The target is a UPAR/Ly6 domain-containing protein from *Podarcis* lizards, possibly one domain of a larger chain. Its site spans several strands and nearby loops, mixing hydrophobic patches with charged side chains.

Target sequence: MQTLLRSFLFFILLTKGNSLECETCADVGTNCMGRMKTCVEGQDTCIVVFLESIIDGKVLQTVVKGCAPSYKCSYPPKHMTIGKGKSIRTSLRCCTGKDCRLIVPPRLLSAQRINPKANGKQCPSCYSWSGTCNADMVNCTGPERFCFDVLSRSKADGEFRDIIMKGCTIKSTCAAMNKGMPPILEEKDTIVVNARCTPDPSRGYQSSGLYLPIFSGLLFLKIPW

The starting binder is a nanobody (VHH): EVQLVESGGGLVQPGGSLRLSCAASGRPISSYNTAWFRQAPGQEREFVAGITSDGDIILYADSVRGRFTNSRDNSKNTLYLQMNSLRAEDTAVYYCAALPPGYLFMLPHAGTYDYWGQGTLVTVSS

Backbone model:
């Protein structure tokens, strides 16, 4: 009796703790289809990420689906310029089970924003694998009134490369960077080493240093995606 | 510096198949995100297919999904594009390209790549 009950309880606990599965895929476009993958410990939600990127006037959309920790569900949409004619917007949605199929992409209004209106702010901009860059000044547009500077480190096949990304961003993305949140969707073996954004949006209107700098102290331990 | 050389292009009838190869040298192909682009006369380079350095994510353009297969063999330091069910609109010069890994959004954009092959011509005509 007790031996069978303990074996039954052990089996139930093992299966219950590992039951979350998420569709895992990436593709160009607004949807992708992939296999269901069992999430690892610490990944308690599914996500769908919509990326819109503009490089050299070409607009592409990319979709990514997979498992994630649920603290990412509070991540605001990201909106940033990384160079002349180079911009990125992201929208992240969390979901579980069948609800993931109900998630639709944001409306395609961003194609109408290929040439957004300059707002008078200028920031240094670059993207470089050399760990440094001679940044060109870029005219920020629309709500992008903050300058960011991100150092990332990527590892591939035993080689490390430092990646610099600088440019314009919006208030919410800037605040997230200063809290040590990832600026955009990093690849699996890429980590953000340092992220700064100025002016600090948390210091403009209140004594927020106690709360926001504490969260920003996680910058060195940030785990990509 | 990684150097890339494409091969396997040629003339093929509609509905036919070709396999393109991109031989890498100087650096392991597994150190890079890699992609195939194509350029028809009078057009800009167009993303065809890409694969991340770890091989976990493979992206395809809508126009080729289901017909083309992107793969690589790290032991031969070579990227492959298997093209099936070829159509006249697939006629182009095909290029392979390499980009250090970092951010997935860059993979389908030709303007982000630093390392390019010379290209190989594929002609699909009856």
């Amino acid at each position: 009796m007790q031996t069978l009950l303990r074996s039954f309880l052990f089996f139930i606990l093992l299966t219950k703790g590992n039951s979350l599965e998420c569709e895992t895929c990436a593709d160009v476009g607004t949807n992708c289809m992939g296999r269901m993958k069992t999430c690892v410990e610490g990944q308690d939600t599914c996500i769908v990420v919509f990326l819109e990127s503009i490089i050299d006037g070409k607009v592409l959309q990319t979709v990514v689906k997979g498992c994630a920790p649920s603290y990412k569900c509070s991540y605001p949409p990201k909106h940033m310029t990384i160079g002349k004619g180079k911009s990125i917007r992201t929208s992240l949605r969390c979901c579980t089970g069948k609800d993931c199929r109900l998630i639709v992409p944001p409306r395609l209004l961003s194609a109408q924003r290929i040439n957004p209106k300059a707002n008078g702010k200028q920031c240094p901009s670059c993207y470089s694998w050399s760990g440094t860059c001679n940044a060109d000044m870029v005219n920020c547009t629309g709500p992008e009134r903050f300058c960011f500077d991100v150092l990332s480190r990527s590892k591939a096949d035993g080689e490390f490369r430092d990646i610099i990304m600088k440019g314009c961003t919006i208030k919410s993305t800037c605040a997230a960077m200063n809290k040590g949140m990832p600026p955009i969707l990093e690849e699996k073996d890429t980590i953000v080493v340092n992220a700064r954004c100025t002016p600090d949006p948390s210091r403009g209107y209140q004594s927020s240093g106690l709360y926001l700098p504490i969260f920003s102290g996680l910058l060195f331990l940030k785990i990509p995606w | 510096e990684v150097q890339l050389v494409e091969s396997g292009g040629g003339l093929v009838q509609p509905g036919g198949s070709l396999r393109l190869s991109c031989a890498a040298s100087g650096r392991p192909i597994s150190s890079y995100n890699t992609a195939w682009f194509r350029q028809a006369p009078g057009q800009e380079r167009e993303f065809v297919a890409g694969i991340t350095s770890d091989g976990d994510i493979i992206l395809y353009a809508d126009s080729v999904r289901g017909r083309f297969t992107n793969s690589r063999d790290n032991s031969k330091n070579t990227l492959y594009l298997q093209m099936n069910s070829l159509r006249a609109e697939d006629t182009a010069v095909y290029y392979c390209a390499a980009l250090p890994p970092g951010y997935l959004f860059m993979l389908p954009h030709a303007g982000t790549y630093d390392y390019w092959g010379q290209g190989t011509l594929v002609t699909v005509s009856s």

Residues are numbered sequentially along each chain, not by an antibody scheme. All structures and outcomes here are computed, and none is an experimental measurement. Replacements are always in the binder.

The first variant changes isoleucine 57 to tyrosine in CDR2, with proline 100 to phenylalanine and glycine 111 to serine in CDR3. The old residues touch target Ala26, Trp129 and Arg161, and, faintly, Asp56. Computed binding goes up, and this becomes the current lead. Tyr57 covers target Thr24, Cys25, Ala26 and Val64, Phe100 lies against target Ser154, Lys155, Ala156, Glu159 and Arg161, and Ser111 hydrogen-bonds to target Asp56. The aromatic rings probably bury more surface, although no replacement is isolated.

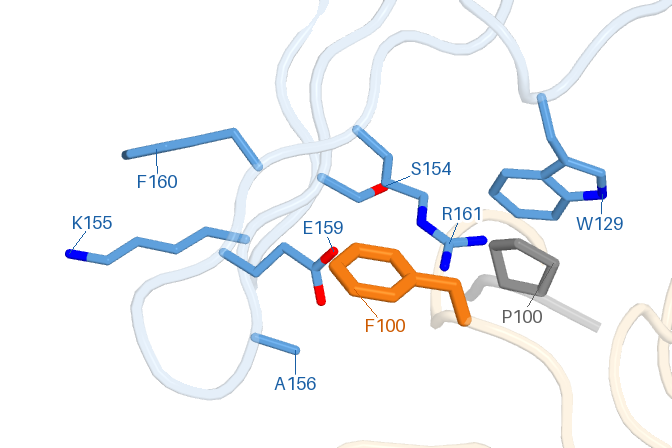
Proline 100 (gray) to phenylalanine (orange), with target residues including Ala156, Glu159 and Arg161 in blue. In every panel, a dashed line is a polar contact in that particular model; a bond that most other predictions lack is treated as absent in the text.

In CDR3, methionine 106 to alanine and alanine 110 to valine alter residues that contact target Trp129 and Asp56, respectively. Computed binding is essentially unchanged, and the lead stays. Both contacts persist, the second through the binder's backbone, suggesting that neither depends much on these side chains.

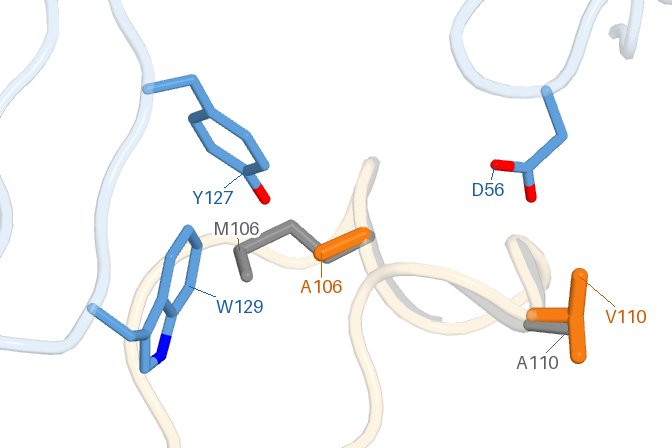
Methionine 106 to alanine and alanine 110 to valine, near target Asp56, Tyr127 and Trp129.

Isoleucine 58 to valine comes with tyrosine 103 to phenylalanine. Ile58 in CDR2 grazes target Ala26, while Tyr103 in CDR3 hydrogen-bonds to target Ser152 and nestles against Ile163, Met165 and Ile184. The variant roughly matches the lead in silico and is not retained. Phe103 loses the bond to target Ser152 but keeps most of the packing, so the hydroxyl appears dispensable.

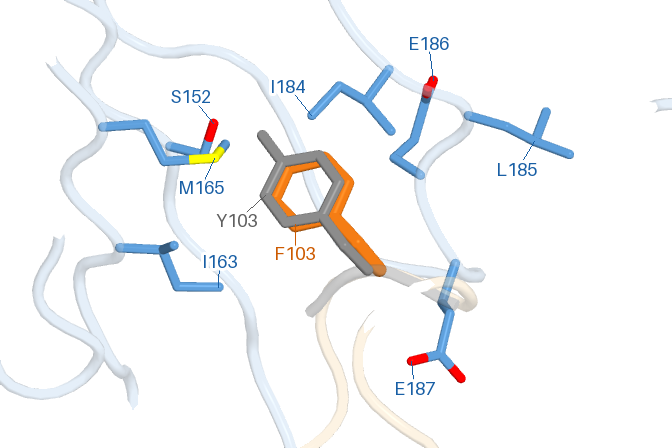
Tyrosine 103 to phenylalanine, among target Ser152, Ile163, Met165 and Ile184.

Tyrosine 32 to arginine changes a CDR1 residue with no stable contact, while phenylalanine 100 to methionine changes the ring beside target Ser154 and Ala156. Computed binding goes down sharply. Arg32 forms salt bridges with target Asp157 and Glu159, but binder Arg27 loses Asp157, and Met100 lacks the contact with target Ser154. The arginines may compete, and flexible methionine may pack less well than a ring.

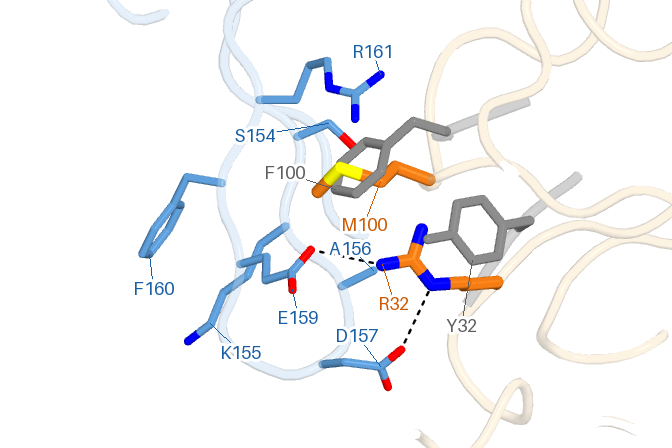
Phenylalanine 100 to methionine and tyrosine 32 to arginine, beside target Asp157, Glu159 and Arg161.

Another CDR3 variant combines phenylalanine 105 to methionine with proline 108 to arginine. Phe105 touches target Ser53, Ile55, Ile88, Met165 and Ile184, and Pro108 rests on target Leu60. It underperforms in silico. Met105 meets a smaller patch, target Leu51, Ile88 and Ile184, while Arg108 reaches target Val28. Framework contacts with target Asp27 and Val28 disappear, perhaps crowded out by the arginine.

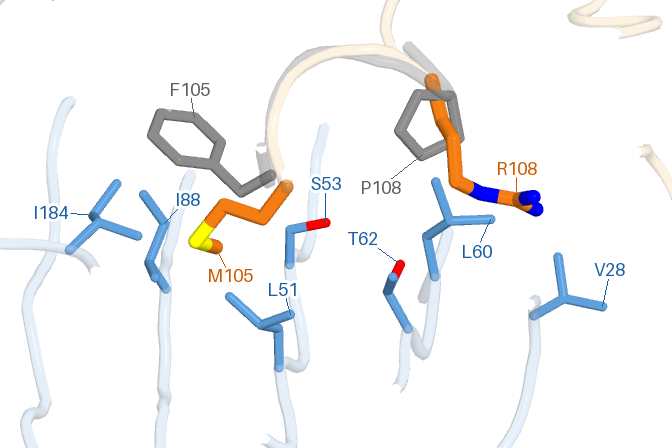
Phenylalanine 105 to methionine and proline 108 to arginine, with target Val28, Leu60, Ile88 and Ile184.

Tyrosine 57 to leucine, phenylalanine 100 to aspartate and tyrosine 103 to tryptophan replace the rings on target Ala26, Ala156 and Ile184, respectively. Computed binding goes down. Leu57 no longer reaches target Thr24 or Val64, Asp100 holds no lasting contact, and Trp103 trades target Ser152 for Tyr127 and Trp129. Lost packing at binder positions 57 and 100 is a plausible cause.

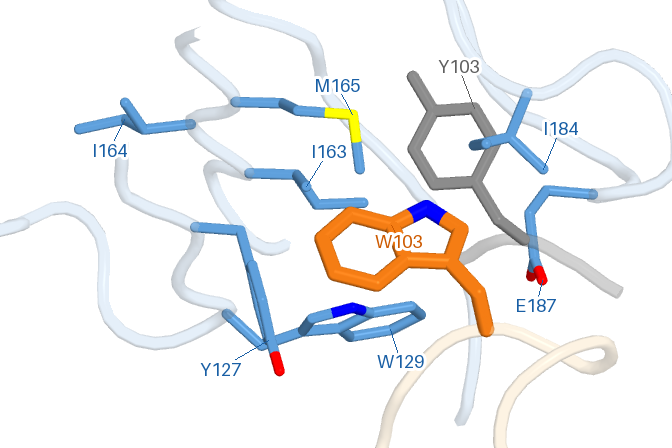
Tyrosine 103 to tryptophan, among target Tyr127, Trp129, Met165 and Ile184.

Aspartate 54 to threonine alters a CDR2 residue that brushes target Lys188, and leucine 104 to glutamate a CDR3 residue lying against target Val64 and Glu187. The pair underperforms the current lead in silico. Thr54 hydrogen-bonds to target Glu187, and Glu104 forms a salt bridge with target Lys78. However, its carboxylate sits among target Leu51, Ile88 and Ile184, where shedding water may cost more than the new bonds repay.

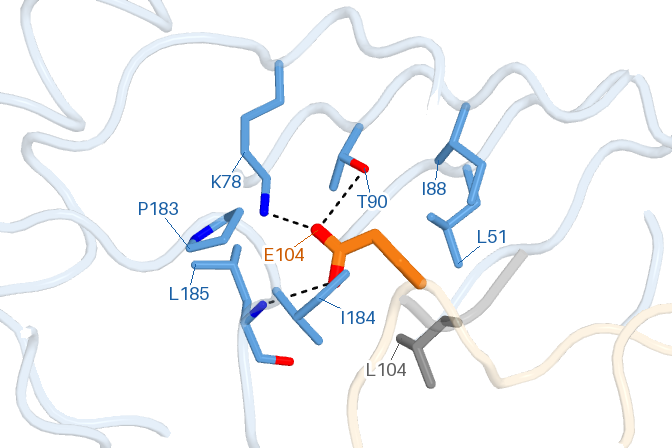
Leucine 104 to glutamate near target Leu51, Lys78 and Ile184, with the old binder overlaid on the new pose.

Arginine 27 to tyrosine and tyrosine 32 to histidine, both in CDR1, accompany tyrosine 103 to lysine. Arg27 pairs with target Asp157 and Glu159, Tyr32 has no settled partner, and Tyr103 occupies the patch around target Met165. Computed binding goes down steeply. The pose shifts, Tyr27 only skims the acidic residues, His32 stays unengaged, and Lys103 moves to target Tyr127 and Trp129. Lost charge pairing and hydrophobic packing probably both contribute.

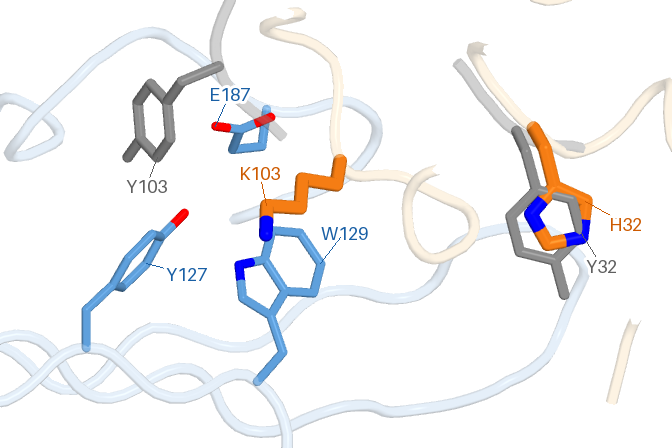
Tyrosine 103 to lysine and tyrosine 32 to histidine, with target Tyr127, Trp129 and Glu187 and the old binder overlaid on the new pose.

Isoleucine 58 to threonine is paired with glycine 102 to aspartate. Ile58 lies at the edge of target Ala26, while the Gly102 backbone in CDR3 hydrogen-bonds to target Glu187 and Thr190. The variant underperforms by a wide margin in silico. Thr58 remains peripheral, but Asp102 loses those bonds. An added side chain probably fits poorly here, especially an acidic one beside target Glu187.

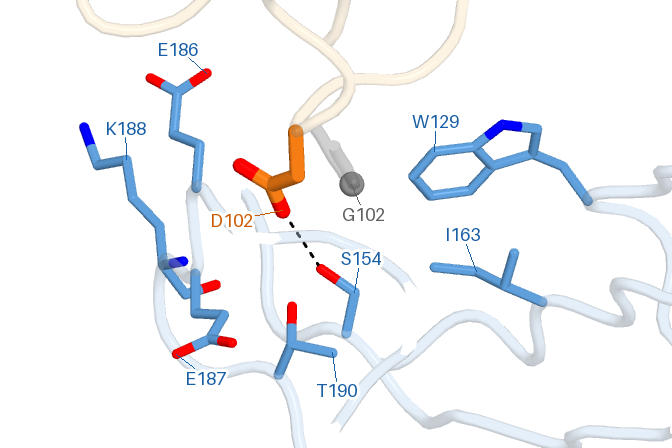
Glycine 102 to aspartate, beside target Glu187, Lys188 and Thr190.

Tyrosine 57 to leucine returns with phenylalanine 100 to asparagine, changing the residues that cover the patches around target Ala26 and Ala156. Computed binding goes far down. Leu57 keeps only target Cys25 and Ala26, and Asn100 finds no stable partner. Smaller side chains again seem unable to stand in for the rings.

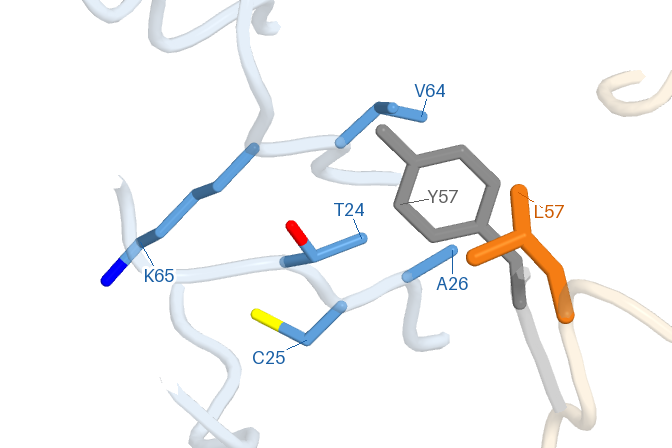
Tyrosine 57 to leucine, facing target Thr24, Cys25, Ala26 and Val64.

Serine 31 to histidine changes a CDR1 residue lightly touching target Ala156 and Asp157, while tyrosine 57 to isoleucine replaces the ring spanning target Thr24 and Val64. In silico, this variant underperforms. His31 hydrogen-bonds to target Asp157 and Glu159, but binder Arg27 loses Asp157, and Ile57 scarcely reaches target Ala26. The new bonds apparently fail to offset these losses.

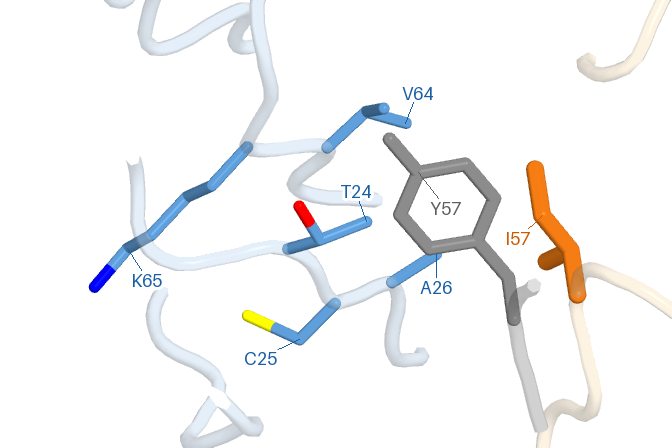
Tyrosine 57 to isoleucine, facing target Thr24, Ala26, Val64 and Lys65.

In CDR2, threonine 52 to aspartate and isoleucine 58 to arginine affect residues in marginal contact with target Glu187 and Ala26, respectively. Computed binding holds about level, and the lead is kept. Asp52 brings a like charge near target Glu187, and Arg58 remains marginal. Both may be exposed enough for water to screen their charges.

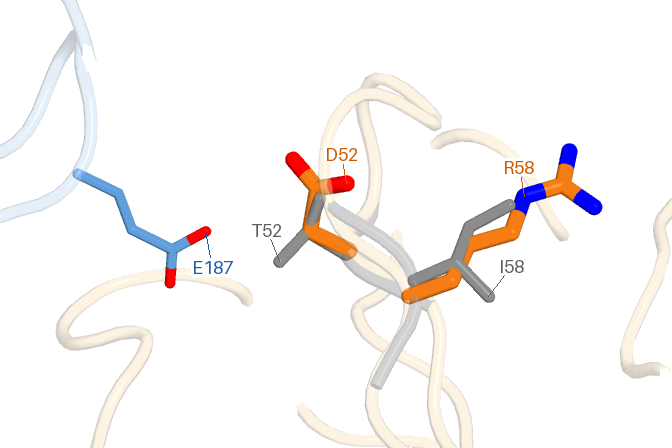
Threonine 52 to aspartate and isoleucine 58 to arginine, with target Glu187.

Serine 31 to histidine, next to target Asp157, is now combined with tyrosine 103 to threonine, at the patch formed by target Ile163, Met165 and Ile184. Computed binding goes down. His31 leans on target Asp157, which binder Arg27 again releases. Thr103 retains only target Ile184 and is probably too short to fill the patch.

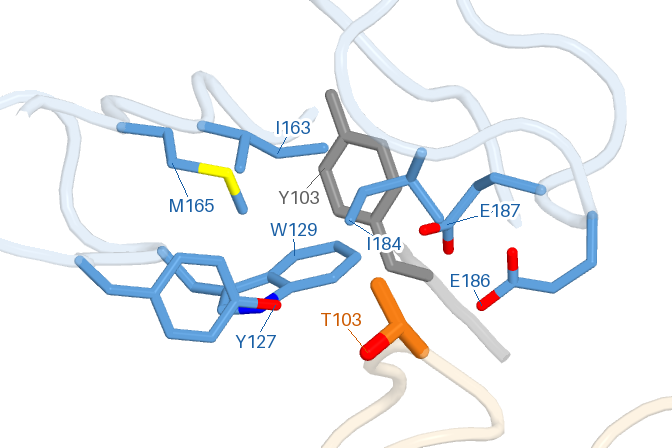
Tyrosine 103 to threonine, near target Ile163, Met165 and Ile184.

Isoleucine 58 to threonine recurs with tyrosine 113 to methionine in CDR3. Ile58 just brushes target Ala26, and Tyr113 makes no persistent contact. The variant outperforms in silico and becomes the current lead. Neither new side chain gains a contact, so local packing does not explain the result. Elsewhere, binder Ser30 and Ser31 gain hydrogen bonds to target Asp157, and binder Tyr32 to target Arg161, while binder Arg27 loses its salt bridge to Asp157. The effect may be indirect.

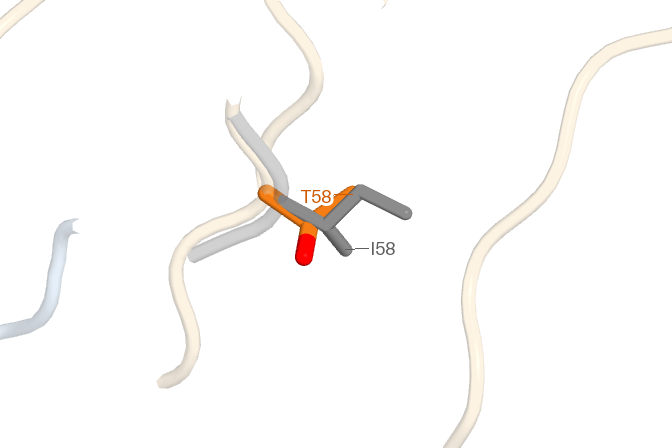
Isoleucine 58 to threonine, with no target residue close enough to draw.

Leucine 107 to tyrosine and histidine 109 to leucine both lie in CDR3. Leu107 sits against target Leu51, Glu52, Ser53 and Ile88, while His109 hydrogen-bonds to target Ser53 and touches Ile55 and Leu60. Against the new lead, computed binding goes down sharply. Tyr107 disengages, and Leu109 merely grazes target Ile55. Tyrosine may be too bulky, and leucine cannot supply the side-chain hydrogen bond.

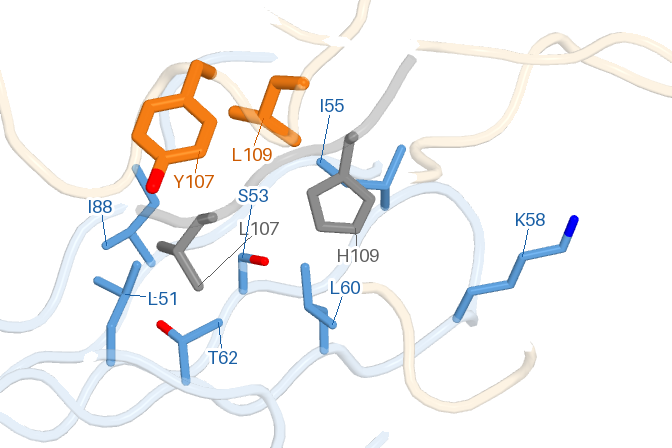
Histidine 109 to leucine and leucine 107 to tyrosine, near target Leu51, Ser53, Ile55 and Leu60.

Leucine 99 to arginine and phenylalanine 100 to isoleucine change CDR3 neighbours that both touch target Trp129 in this lead. The variant underperforms in silico. Arg99 hardly engages that tryptophan, and Ile100 keeps only target Ala156 and Arg161. Reduced nonpolar contact is the likely cost.

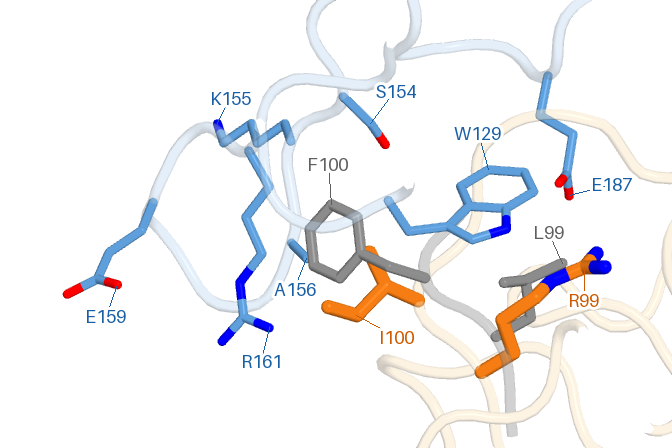
Phenylalanine 100 to isoleucine and leucine 99 to arginine, beside target Trp129, Ala156 and Arg161.

Glycine 102 to arginine, serine 111 to arginine and aspartate 114 to serine are combined in CDR3. The Gly102 and Ser111 backbones bond to target Glu187 and Tyr127, respectively, and Asp114 skims target Trp129. Computed binding goes down greatly. Arg111 forms a salt bridge with target Asp56 and Ser114 meets target Trp129, but Arg102 loses the backbone-to-backbone bond with target Glu187. As with aspartate, a side chain at position 102 may disturb this close approach.

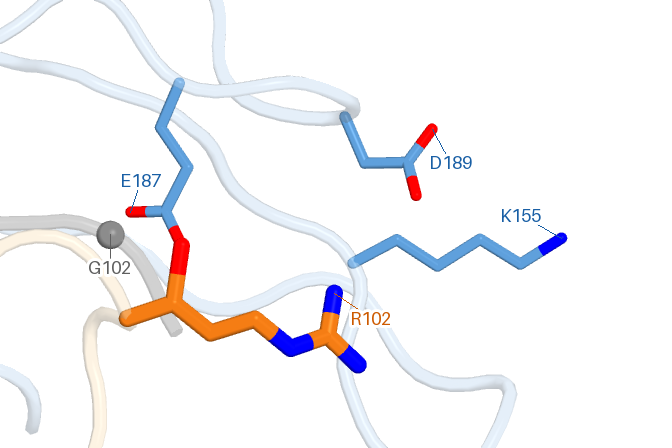
Glycine 102 to arginine near target Lys155, Glu187 and Asp189, with the old binder overlaid on the new pose.

The best design carries isoleucine 57 to tyrosine, isoleucine 58 to threonine, proline 100 to phenylalanine, glycine 111 to serine and tyrosine 113 to methionine. It far outperforms the start in silico, and its interface is predicted with confidence.

Its sequence: EVQLVESGGGLVQPGGSLRLSCAASGRPISSYNTAWFRQAPGQEREFVAGITSDGDYTLYADSVRGRFTNSRDNSKNTLYLQMNSLRAEDTAVYYCAALFPGYLFMLPHASTMDYWGQGTLVTVSS

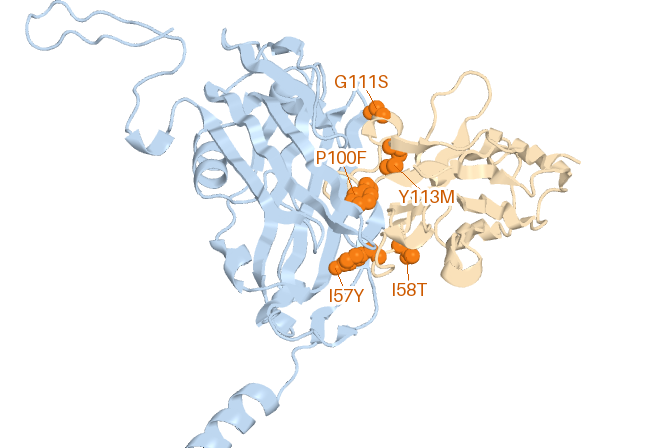
The whole final complex, with the target pale blue, the binder pale orange and side chains that differ from the start as orange spheres.

Against this target, the predictions favor aromatic side chains at binder positions 57, 100 and 103: tyrosine over target Thr24 to Ala26, phenylalanine against target Ala156 and Arg161, and tyrosine or phenylalanine on target Ile163, Met165 and Ile184. They also favor binder Gly102 for backbone pairing with target Glu187, binder Leu107 and His109 beside target Ser53, and CDR1 hydrogen-bond donors, including Arg27, facing target Asp157 and Glu159. Binder position 58 appears permissive. The predictions disfavor nonaromatic residues at positions 57, 100 and 103, and charged ones at 99, 102, 104 and 108, even where a new salt bridge forms. Because every variant combines replacements, these preferences remain inferences.